Designing a minibinder for a DUF3127 protein

The target was a DUF3127 domain-containing protein from Bacteroidota, and the sequence used may represent just one domain of it.

Target sequence: MALELQGKFVQLLEKQTGSGKNGTWEKQDFIVETMEQYPKKVCVAAWGDKVQEIGGFRPGDVLKVSFNVESREYNGRWYTDLRAWRIAKESATQPSQSQSAGAPPASFDEIPPMGGEELNDLPF

Starting binder, 88 residues: SPEYRVKLRPLELDPELRRLARRVVAELQRELLRLIRELEEAGMDEPEMVLMVFRRAREFLRRRGIEAVVSEYSGGEFTFYVVKAPPQ

Predicted starting complex, target first:
């Protein structure tokens, strides 16, 4: 069954990389905030080429994320991951409904990126 | 037999961050090497073991005011690139 959510991009978490006998891999989690009356923060895992993709988002970007859910058990503790398999950036929408018809505000199509800088340099 | 090493790399020249990292690195290494031994004895494969080590290191460092922003593993070496954690 397809699982999907829509929300605003909040931030990237720690980038993780590994190199071993089975090759190189990358993983990075990102936080999305749902757009309901009482928003919830959701942590989603990006793997491989999705890591590059999420590096291009800015806080406030509206995303539609399709994901799979899987849990793993170790030592009596369960770890659950939401693994993204498709991420679509939507335009930010802020419609004024009531009498605020007037000229369509082009500046409301997306949220400006404010303070959403990523790690700039790799230090080593 | 693999030899594992753990390194902390401050991403800032802040002397306080450097002091924090020096204070905790030996304990972090002991904790992670113990975890690695347990995971290998349990038969966990290398990629899953590495991810568990990354999780444990992140938790350990965050409790001590340090934030890992990049975690890398290659050739038996775990490297954590760190900054001061934001206030809670």
């Amino acid at each position: 069954m397809a699982l999907e959510l829509q929300g605003k991009f909040v931030q990237l978490l720690e980038k993780q990389t590994g190199s071993g006998k089975n090759g190189t891999w990358e993983k990075q989690d990102f936080i999305v905030e749902t757009m309901e009356q009482y928003p919830k923060k959701v942590c989603v895992a990006a793997w491989g080429d999705k890591v590059q993709e999420i590096g291009g988002f800015r806080p406030g970007d509206v995303l539609k994320v399709s994901f799979n859910v899987e849990s793993r058990e170790y030592n009596g503790r369960w770890y659950t991951d939401l693994r993204a398999w498709r991420i679509a950036k939507e335009s930010a929408t802020q419609p004024s409904q009531s009498q605020s018809a007037g000229a369509p505000p082009a500046s409301f199509d997306e949220i400006p990126p404010m303070g959403g800088e990523e790690l700039n340099d790799l230090p080593f | 037999s693999p030899e594992y090493r753990v390194k902390l790399r401050p991403l800032e020249l802040d002397p306080e961050l450097r002091r924090l990292a020096r204070r905790v690195v030996a304990e972090l290494q002991r904790e992670l090497l113990r975890l690695i031994r347990e995971l290998e004895e349990a038969g966990m494969d290398e990629p899953e073991m590495v991810l568990m080590v990354f999780r444990r290191a992140r938790e350990f460092l965050r409790r001590r005011g340090i934030e890992a922003v990049v975690s890398e593993y290659s050739g038996g070496e775990f490297t954590f690139y760190v900054v001061k954690a934001p206030p809670q």

The site lay mostly on the target's beta strands. It offered a strand edge from Lys15 to Ser19, aromatic surfaces at Trp25, Trp47, Tyr74 and Tyr79, and charges at Glu14, Asp29, Arg72 and Asp81, with a C-terminal tail nearby. The starting binder paired its second strand with that edge and laid its second helix across the aromatics.

All structures and binding outcomes here came from computer prediction, and none was measured in an assay. Each candidate carried one or two changes to the best binder so far, called the parent, and was compared with it.

Candidate 1. The Ser71Ala variant was predicted to bind the target far worse. In the parent, Ser71 sat in the second strand, hydrogen bonding to the target's Glu14 and pairing through its backbone with Lys15 and Thr17. With alanine there, the binder could not be placed reliably on the target. Alanine keeps the backbone groups but lacks the hydroxyl, so a small polar side chain may have suited this spot, although the exact cause was unclear. The starting design remained the parent.

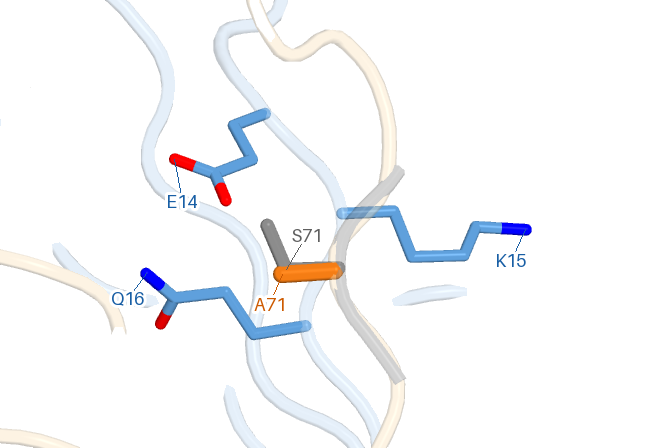
Ser71Ala, overlaid on the parent's pose near the target's Glu14, Lys15 and Gln16, with the old side chain gray, the new one orange and target residues blue. The close-ups each come from a single predicted structure, whose polar contacts are dashed; a bond that most other predictions lack is treated as absent in the text.

Candidate 2. The double mutant Val70Leu and Val83Arg was classed as enhancing predicted affinity. In the second strand, Val70 had only grazed the target's Lys15, whereas the longer leucine rested against it. Lysine's hydrocarbon stem makes a reasonable partner for a greasy side chain. Position 83, in the third strand, had no consistent contact either way. Elsewhere, the binder's Arg58 gained a salt bridge to the target's Asp29, while Arg22 and Ala68 met the target's Leu119 and Glu14, respectively. Ser71 lost its hydrogen bond to Glu14, so that bond was evidently dispensable. Leucine was the more obvious contributor, but neither change was tested alone. Both were carried forward in the new parent.

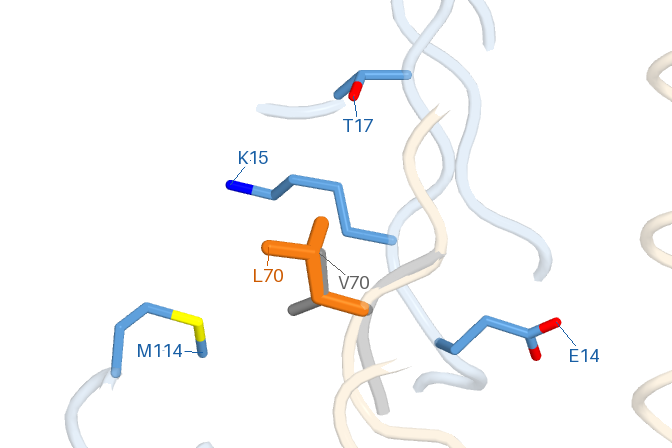
Val70Leu, with the old binder overlaid on the new pose, beside the target's Glu14, Lys15, Thr17 and Met114.

Candidate 3. For Ala21Trp with Arg58Asn, the call was that predicted binding went down. Arg58, in the second helix, had lain against the target's Leu13 and formed salt bridges with Glu14 and Asp29. Asparagine, shorter and uncharged, managed only a hydrogen bond to Glu14. In the first helix, Ala21 had brushed the target's Leu119, but tryptophan found no lasting partner. The binder also moved, and its Lys7 and Leu8 let go of Glu118 and Leu119 in the target's tail. Removing a positive charge from an acidic patch was a plausible cause, though the tryptophan could have shared the blame. Neither change was kept.

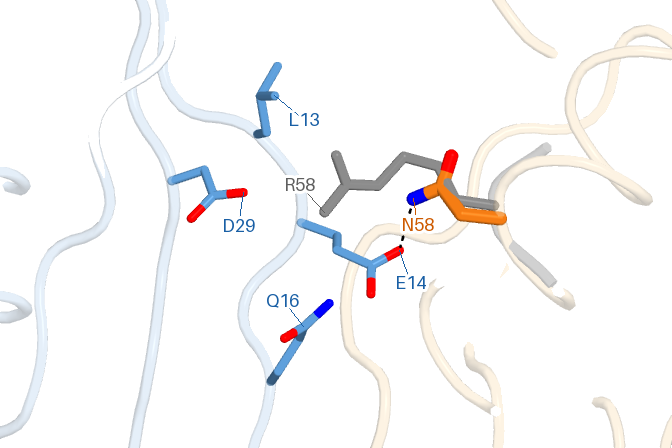
Arg58Asn and the target's Leu13, Glu14, Gln16 and Asp29.

Candidate 4. The Val50Ala variant was expected to bind about as well as the parent. Val50, in the second helix, leaned on the target's Trp25, and alanine still reached the same ring. A single methyl group seemed to be enough here, perhaps because the binder's Leu51 and Phe54 also covered that tryptophan. The parent kept its valine.

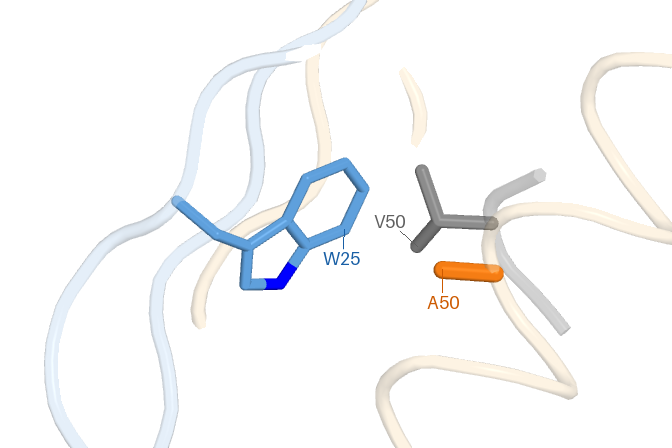
Val50Ala next to the target's Trp25.

Candidate 5. Combining Val6Tyr with Val25Tyr gave a mutant classed as strongly reducing predicted affinity. Both valines had faced Asn120 in the target's tail, Val6 glancingly from the first strand and Val25 more fully from the first helix. Tyr6 made no persistent contact, and Tyr25 met the target's Phe124 instead. The binder settled differently, losing the tail contacts of Lys7 and Leu8. Two large rings may have been hard to fit where compact valines had been, but their separate effects were unknown. The pair was dropped.

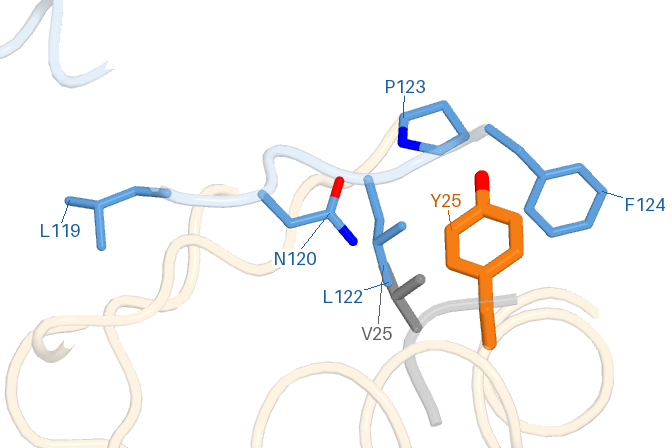
Val25Tyr beside the target's Leu119, Asn120, Leu122, Pro123 and Phe124.

Candidate 6. The call for Glu48Tyr with Gly75Tyr was a drop in predicted binding. Glu48, in the second helix, had formed a salt bridge with the target's Arg72. Tyrosine still touched that arginine but could not pair with its charge. In a binder loop, Tyr75 added a backbone hydrogen bond to the target's Ser19 and contact with Ser19 and Gly20, where glycine had made no regular contact. However, the binder's Arg55 and Arg58 lost their salt bridges to the target's Asp81 and Asp29. The lost charge pairs may have outweighed the new loop contacts, and the parent stayed as it was.

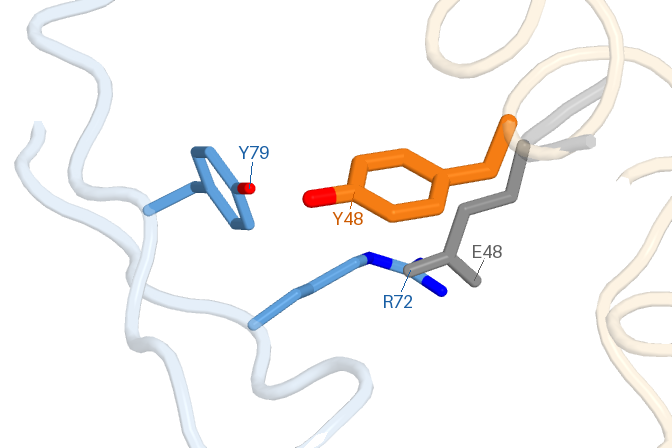
Glu48Tyr with the target's Arg72 and Tyr79.

Candidate 7. The Asp45Glu variant was modelled as binding the target worse. This loop position did not engage the target with either residue, and the change kept the charge while adding just one methylene. Even so, the binder moved and the tail contacts of Lys7 and Leu8 disappeared. Nothing at position 45 itself explained the result, and aspartate was retained.

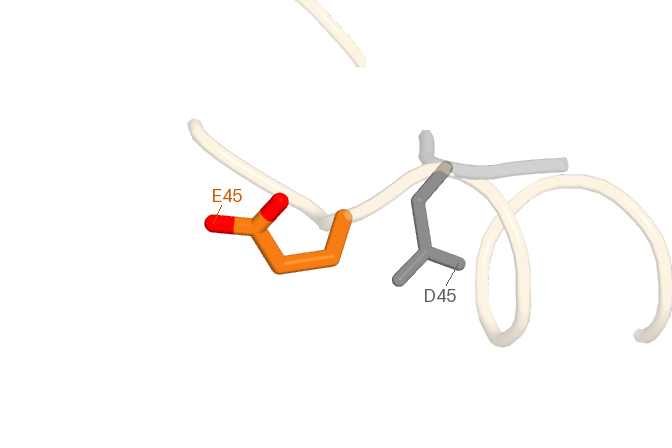
Asp45Glu, with no target residue close enough to be drawn.

Candidate 8. The Gln29Ser mutant fell in the neutral class for predicted affinity. From the first helix, Gln29 had hydrogen bonded to the target's Asn120 and touched Phe124. The shorter serine did neither. The binder again changed position, and Lys7 and Leu8 again released the tail, this time at no clear cost. That suggested the tail contacts counted for little, and that their loss alone did not account for the earlier declines. The parent was unchanged.

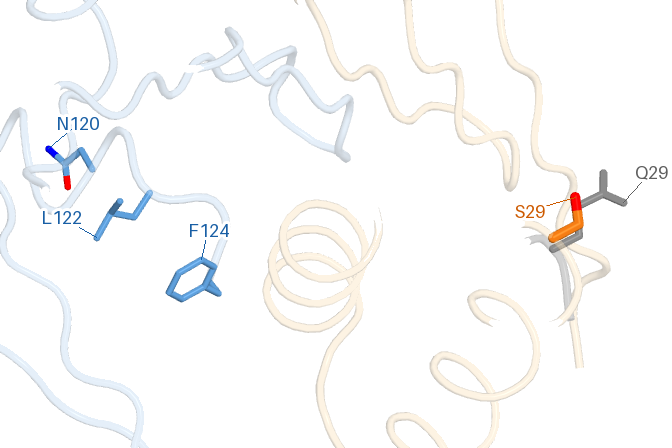
Gln29Ser near the target's Asn120, Leu122 and Phe124.

Candidate 9. For Ala68Val together with Tyr73Phe, predicted binding came out flat. Both positions lay in the second strand. Valine touched the target's Glu14 as alanine had, and phenylalanine preserved the backbone hydrogen bonds to the target's Thr17 and Ser19. The tyrosine hydroxyl therefore looked unnecessary, at least in this combination. The binder's Arg58 also lost its salt bridge to the target's Asp29 without an evident penalty. Neither change was adopted.

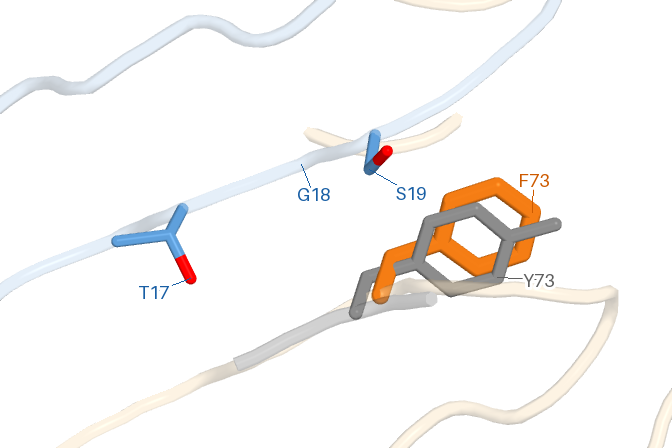
Tyr73Phe alongside the target's Thr17, Gly18 and Ser19.

Candidate 10. The Leu70Trp variant was predicted to bind far more weakly. Leucine had rested on the target's Lys15. Tryptophan kept that contact, extended to the target's Thr17 and Ile111, and hydrogen bonded to Thr17. Meanwhile, the binder's Arg58 lost its bridge to Asp29, Ala68 left Glu14, and Ser71 regained its bond to Glu14. These exchanges did not explain so large a fall. Possibly the rigid double ring strained the fit of the paired strands, where a medium-sized, flexible side chain sat comfortably. Leucine stayed.

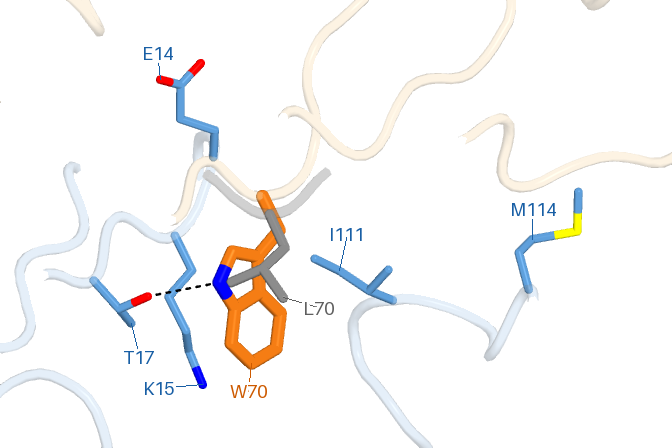
Leu70Trp among the target's Glu14, Lys15, Thr17, Ile111 and Met114.

Candidate 11. The Phe54His mutant was classed as sharply lowering predicted affinity. Phe54 projected from the second helix onto the target's Gln16 and Trp25, close to the strand pairing. With histidine, no trustworthy arrangement of the complex emerged. Histidine is also aromatic, but it is smaller and much more polar, so the position probably needed a hydrophobic ring against the tryptophan. The change was discarded.

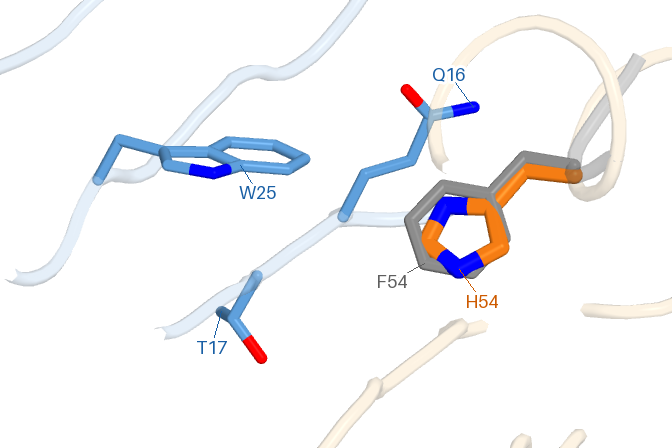
Phe54His, overlaid on the parent's pose, with the target's Gln16, Thr17 and Trp25.

Candidate 12. The call for Glu3Asp was that predicted binding held level. Glu3, in a loop at the binder's N-terminus, had only skimmed the target's Pro123 and Phe124, and aspartate skimmed Phe124 alone. Shortening a side chain this peripheral, with its charge intact, presumably disturbed little. The parent carried on.

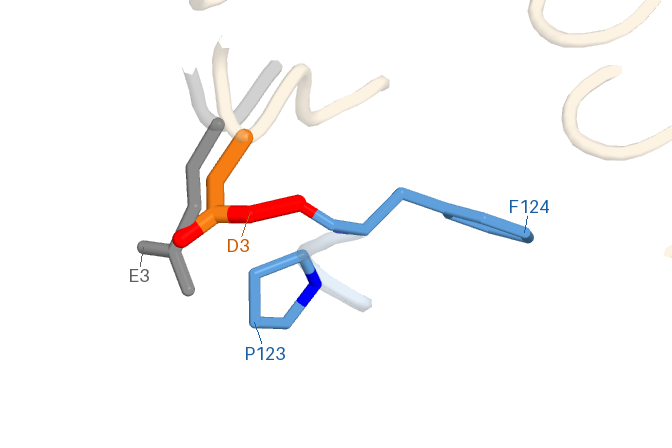
Glu3Asp near the target's Pro123 and Phe124.

Candidate 13. The Pro47Met variant was predicted to bind the target far better. The binder's Pro47, early in the second helix, had made no sustained contact. Methionine reached both Trp25 and Trp47 of the target. Its long, flexible, sulfur-containing side chain suits aromatic faces, and it probably extended the hydrophobic patch formed by the binder's Val50, Leu51 and Phe54. Arg58 also drew against the target's Glu14, while the binder's Arg9, Arg22 and Val69 gave up contacts with the tail. Because this was a single change, the gain could be assigned to it, and the candidate became the parent.

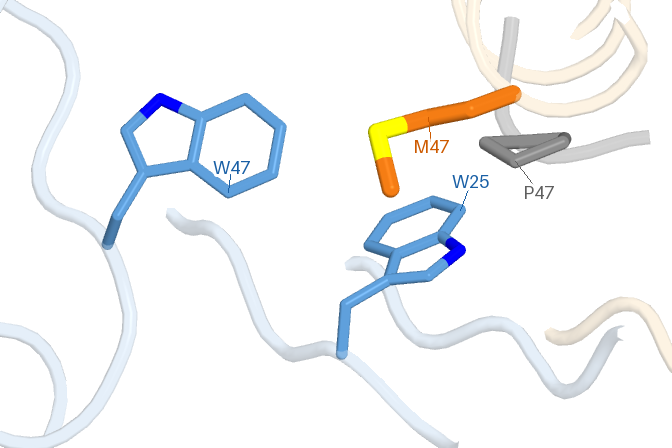
The binder's Pro47Met change beside the target's Trp25 and Trp47.

Candidate 14. The Ala42Asn mutant was rated neutral for predicted affinity. Ala42, at the end of the first helix, had sat against the target's Tyr74, and the more polar asparagine made only slight contact with it. The binder's Pro10, Arg22 and Val69 picked up tail contacts. Position 42 may have been forgiving because the binder's Leu39 and Met52 also covered that tyrosine. Alanine was kept.

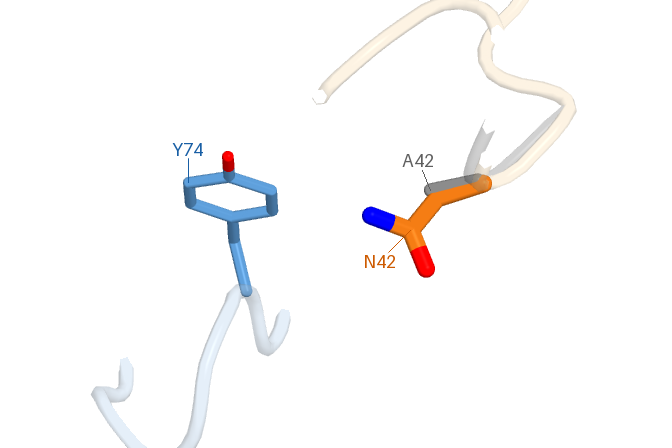
Ala42Asn and the target's Tyr74, with the old binder overlaid on the new pose.

Candidate 15. For Tyr73His, the call was weaker predicted binding. Histidine maintained the second strand's backbone hydrogen bonds to the target's Thr17 and Ser19, and the binder's Lys7, Pro10 and Arg18 even gained tail contacts, so the contacts did not account for the decline. Since phenylalanine had been tolerated in candidate 9, a larger, less polar ring may have supported this end of the strand better. The parent retained tyrosine.

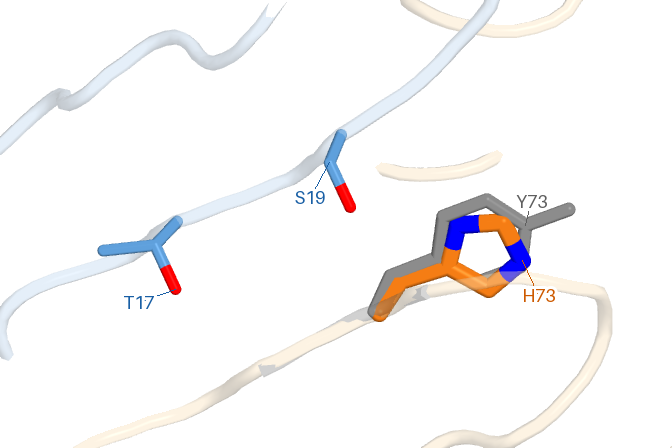
Tyr73His by the target's Thr17 and Ser19, with the old binder overlaid on the new pose.

Candidate 16. The Gly75Met variant was computed to bind about as well as the parent. Where glycine had stayed largely clear of the target, methionine formed a backbone hydrogen bond with its Ser19 and touched Gly20. The binder's Glu46 also bonded to the backbone of the target's Lys21. As in candidate 6, new contacts at this loop brought no net improvement, perhaps because ordering a glycine-rich stretch of the target has a cost. The change was not taken up.

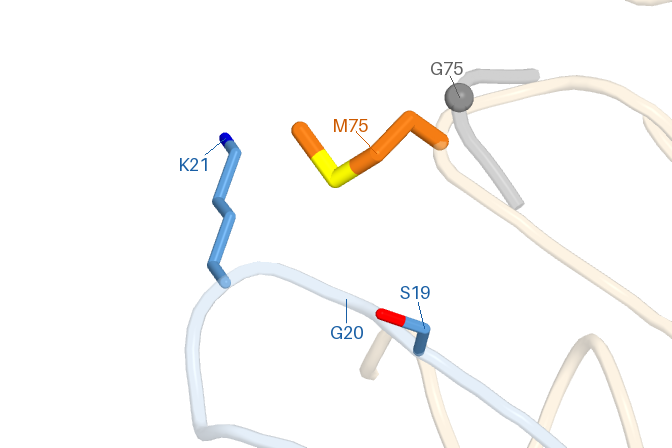
Gly75Met next to the target's Ser19, Gly20 and Lys21.

The best design overall was candidate 13, which carried Pro47Met, Val70Leu and Val83Arg. It was predicted to bind far better than the starting design, with a confidently modelled interface.

Final binder: SPEYRVKLRPLELDPELRRLARRVVAELQRELLRLIRELEEAGMDEMEMVLMVFRRAREFLRRRGIEAVLSEYSGGEFTFYVRKAPPQ

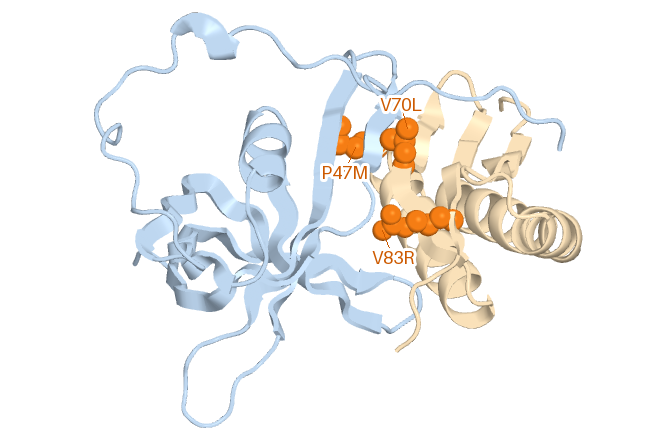
The final complex, with the target pale blue, the binder pale orange and the side chains that differ from the start shown as orange spheres.

Against this target, the predictions favored a hydrophobic helix face over the target's Trp25 and Trp47, built from the binder's Met47, Leu51 and Phe54, with valine or alanine at 50. Beside it, the binder's Leu39 and Met52 covered the target's Tyr74, and Met52 and Arg55 met Tyr79. Long, positive side chains at binder positions 55 and 58 matched the target's Asp81, Glu14 and Asp29, although no change tested either alone.

They also favored a strand pairing with the target's Lys15, Thr17 and Ser19 through the backbone of binder positions 69, 71 and 73, with leucine at 70, serine at 71 and tyrosine or probably phenylalanine at 73. They disfavored histidine at 54 or 73, alanine at 71, tryptophan at 70, glutamate at 45 and the pair of tyrosines at 6 and 25. Extra contacts with the target's tail or its Ser19 to Lys21 turn brought no dependable predicted benefit, and the clearest gain came from covering its two tryptophans more fully.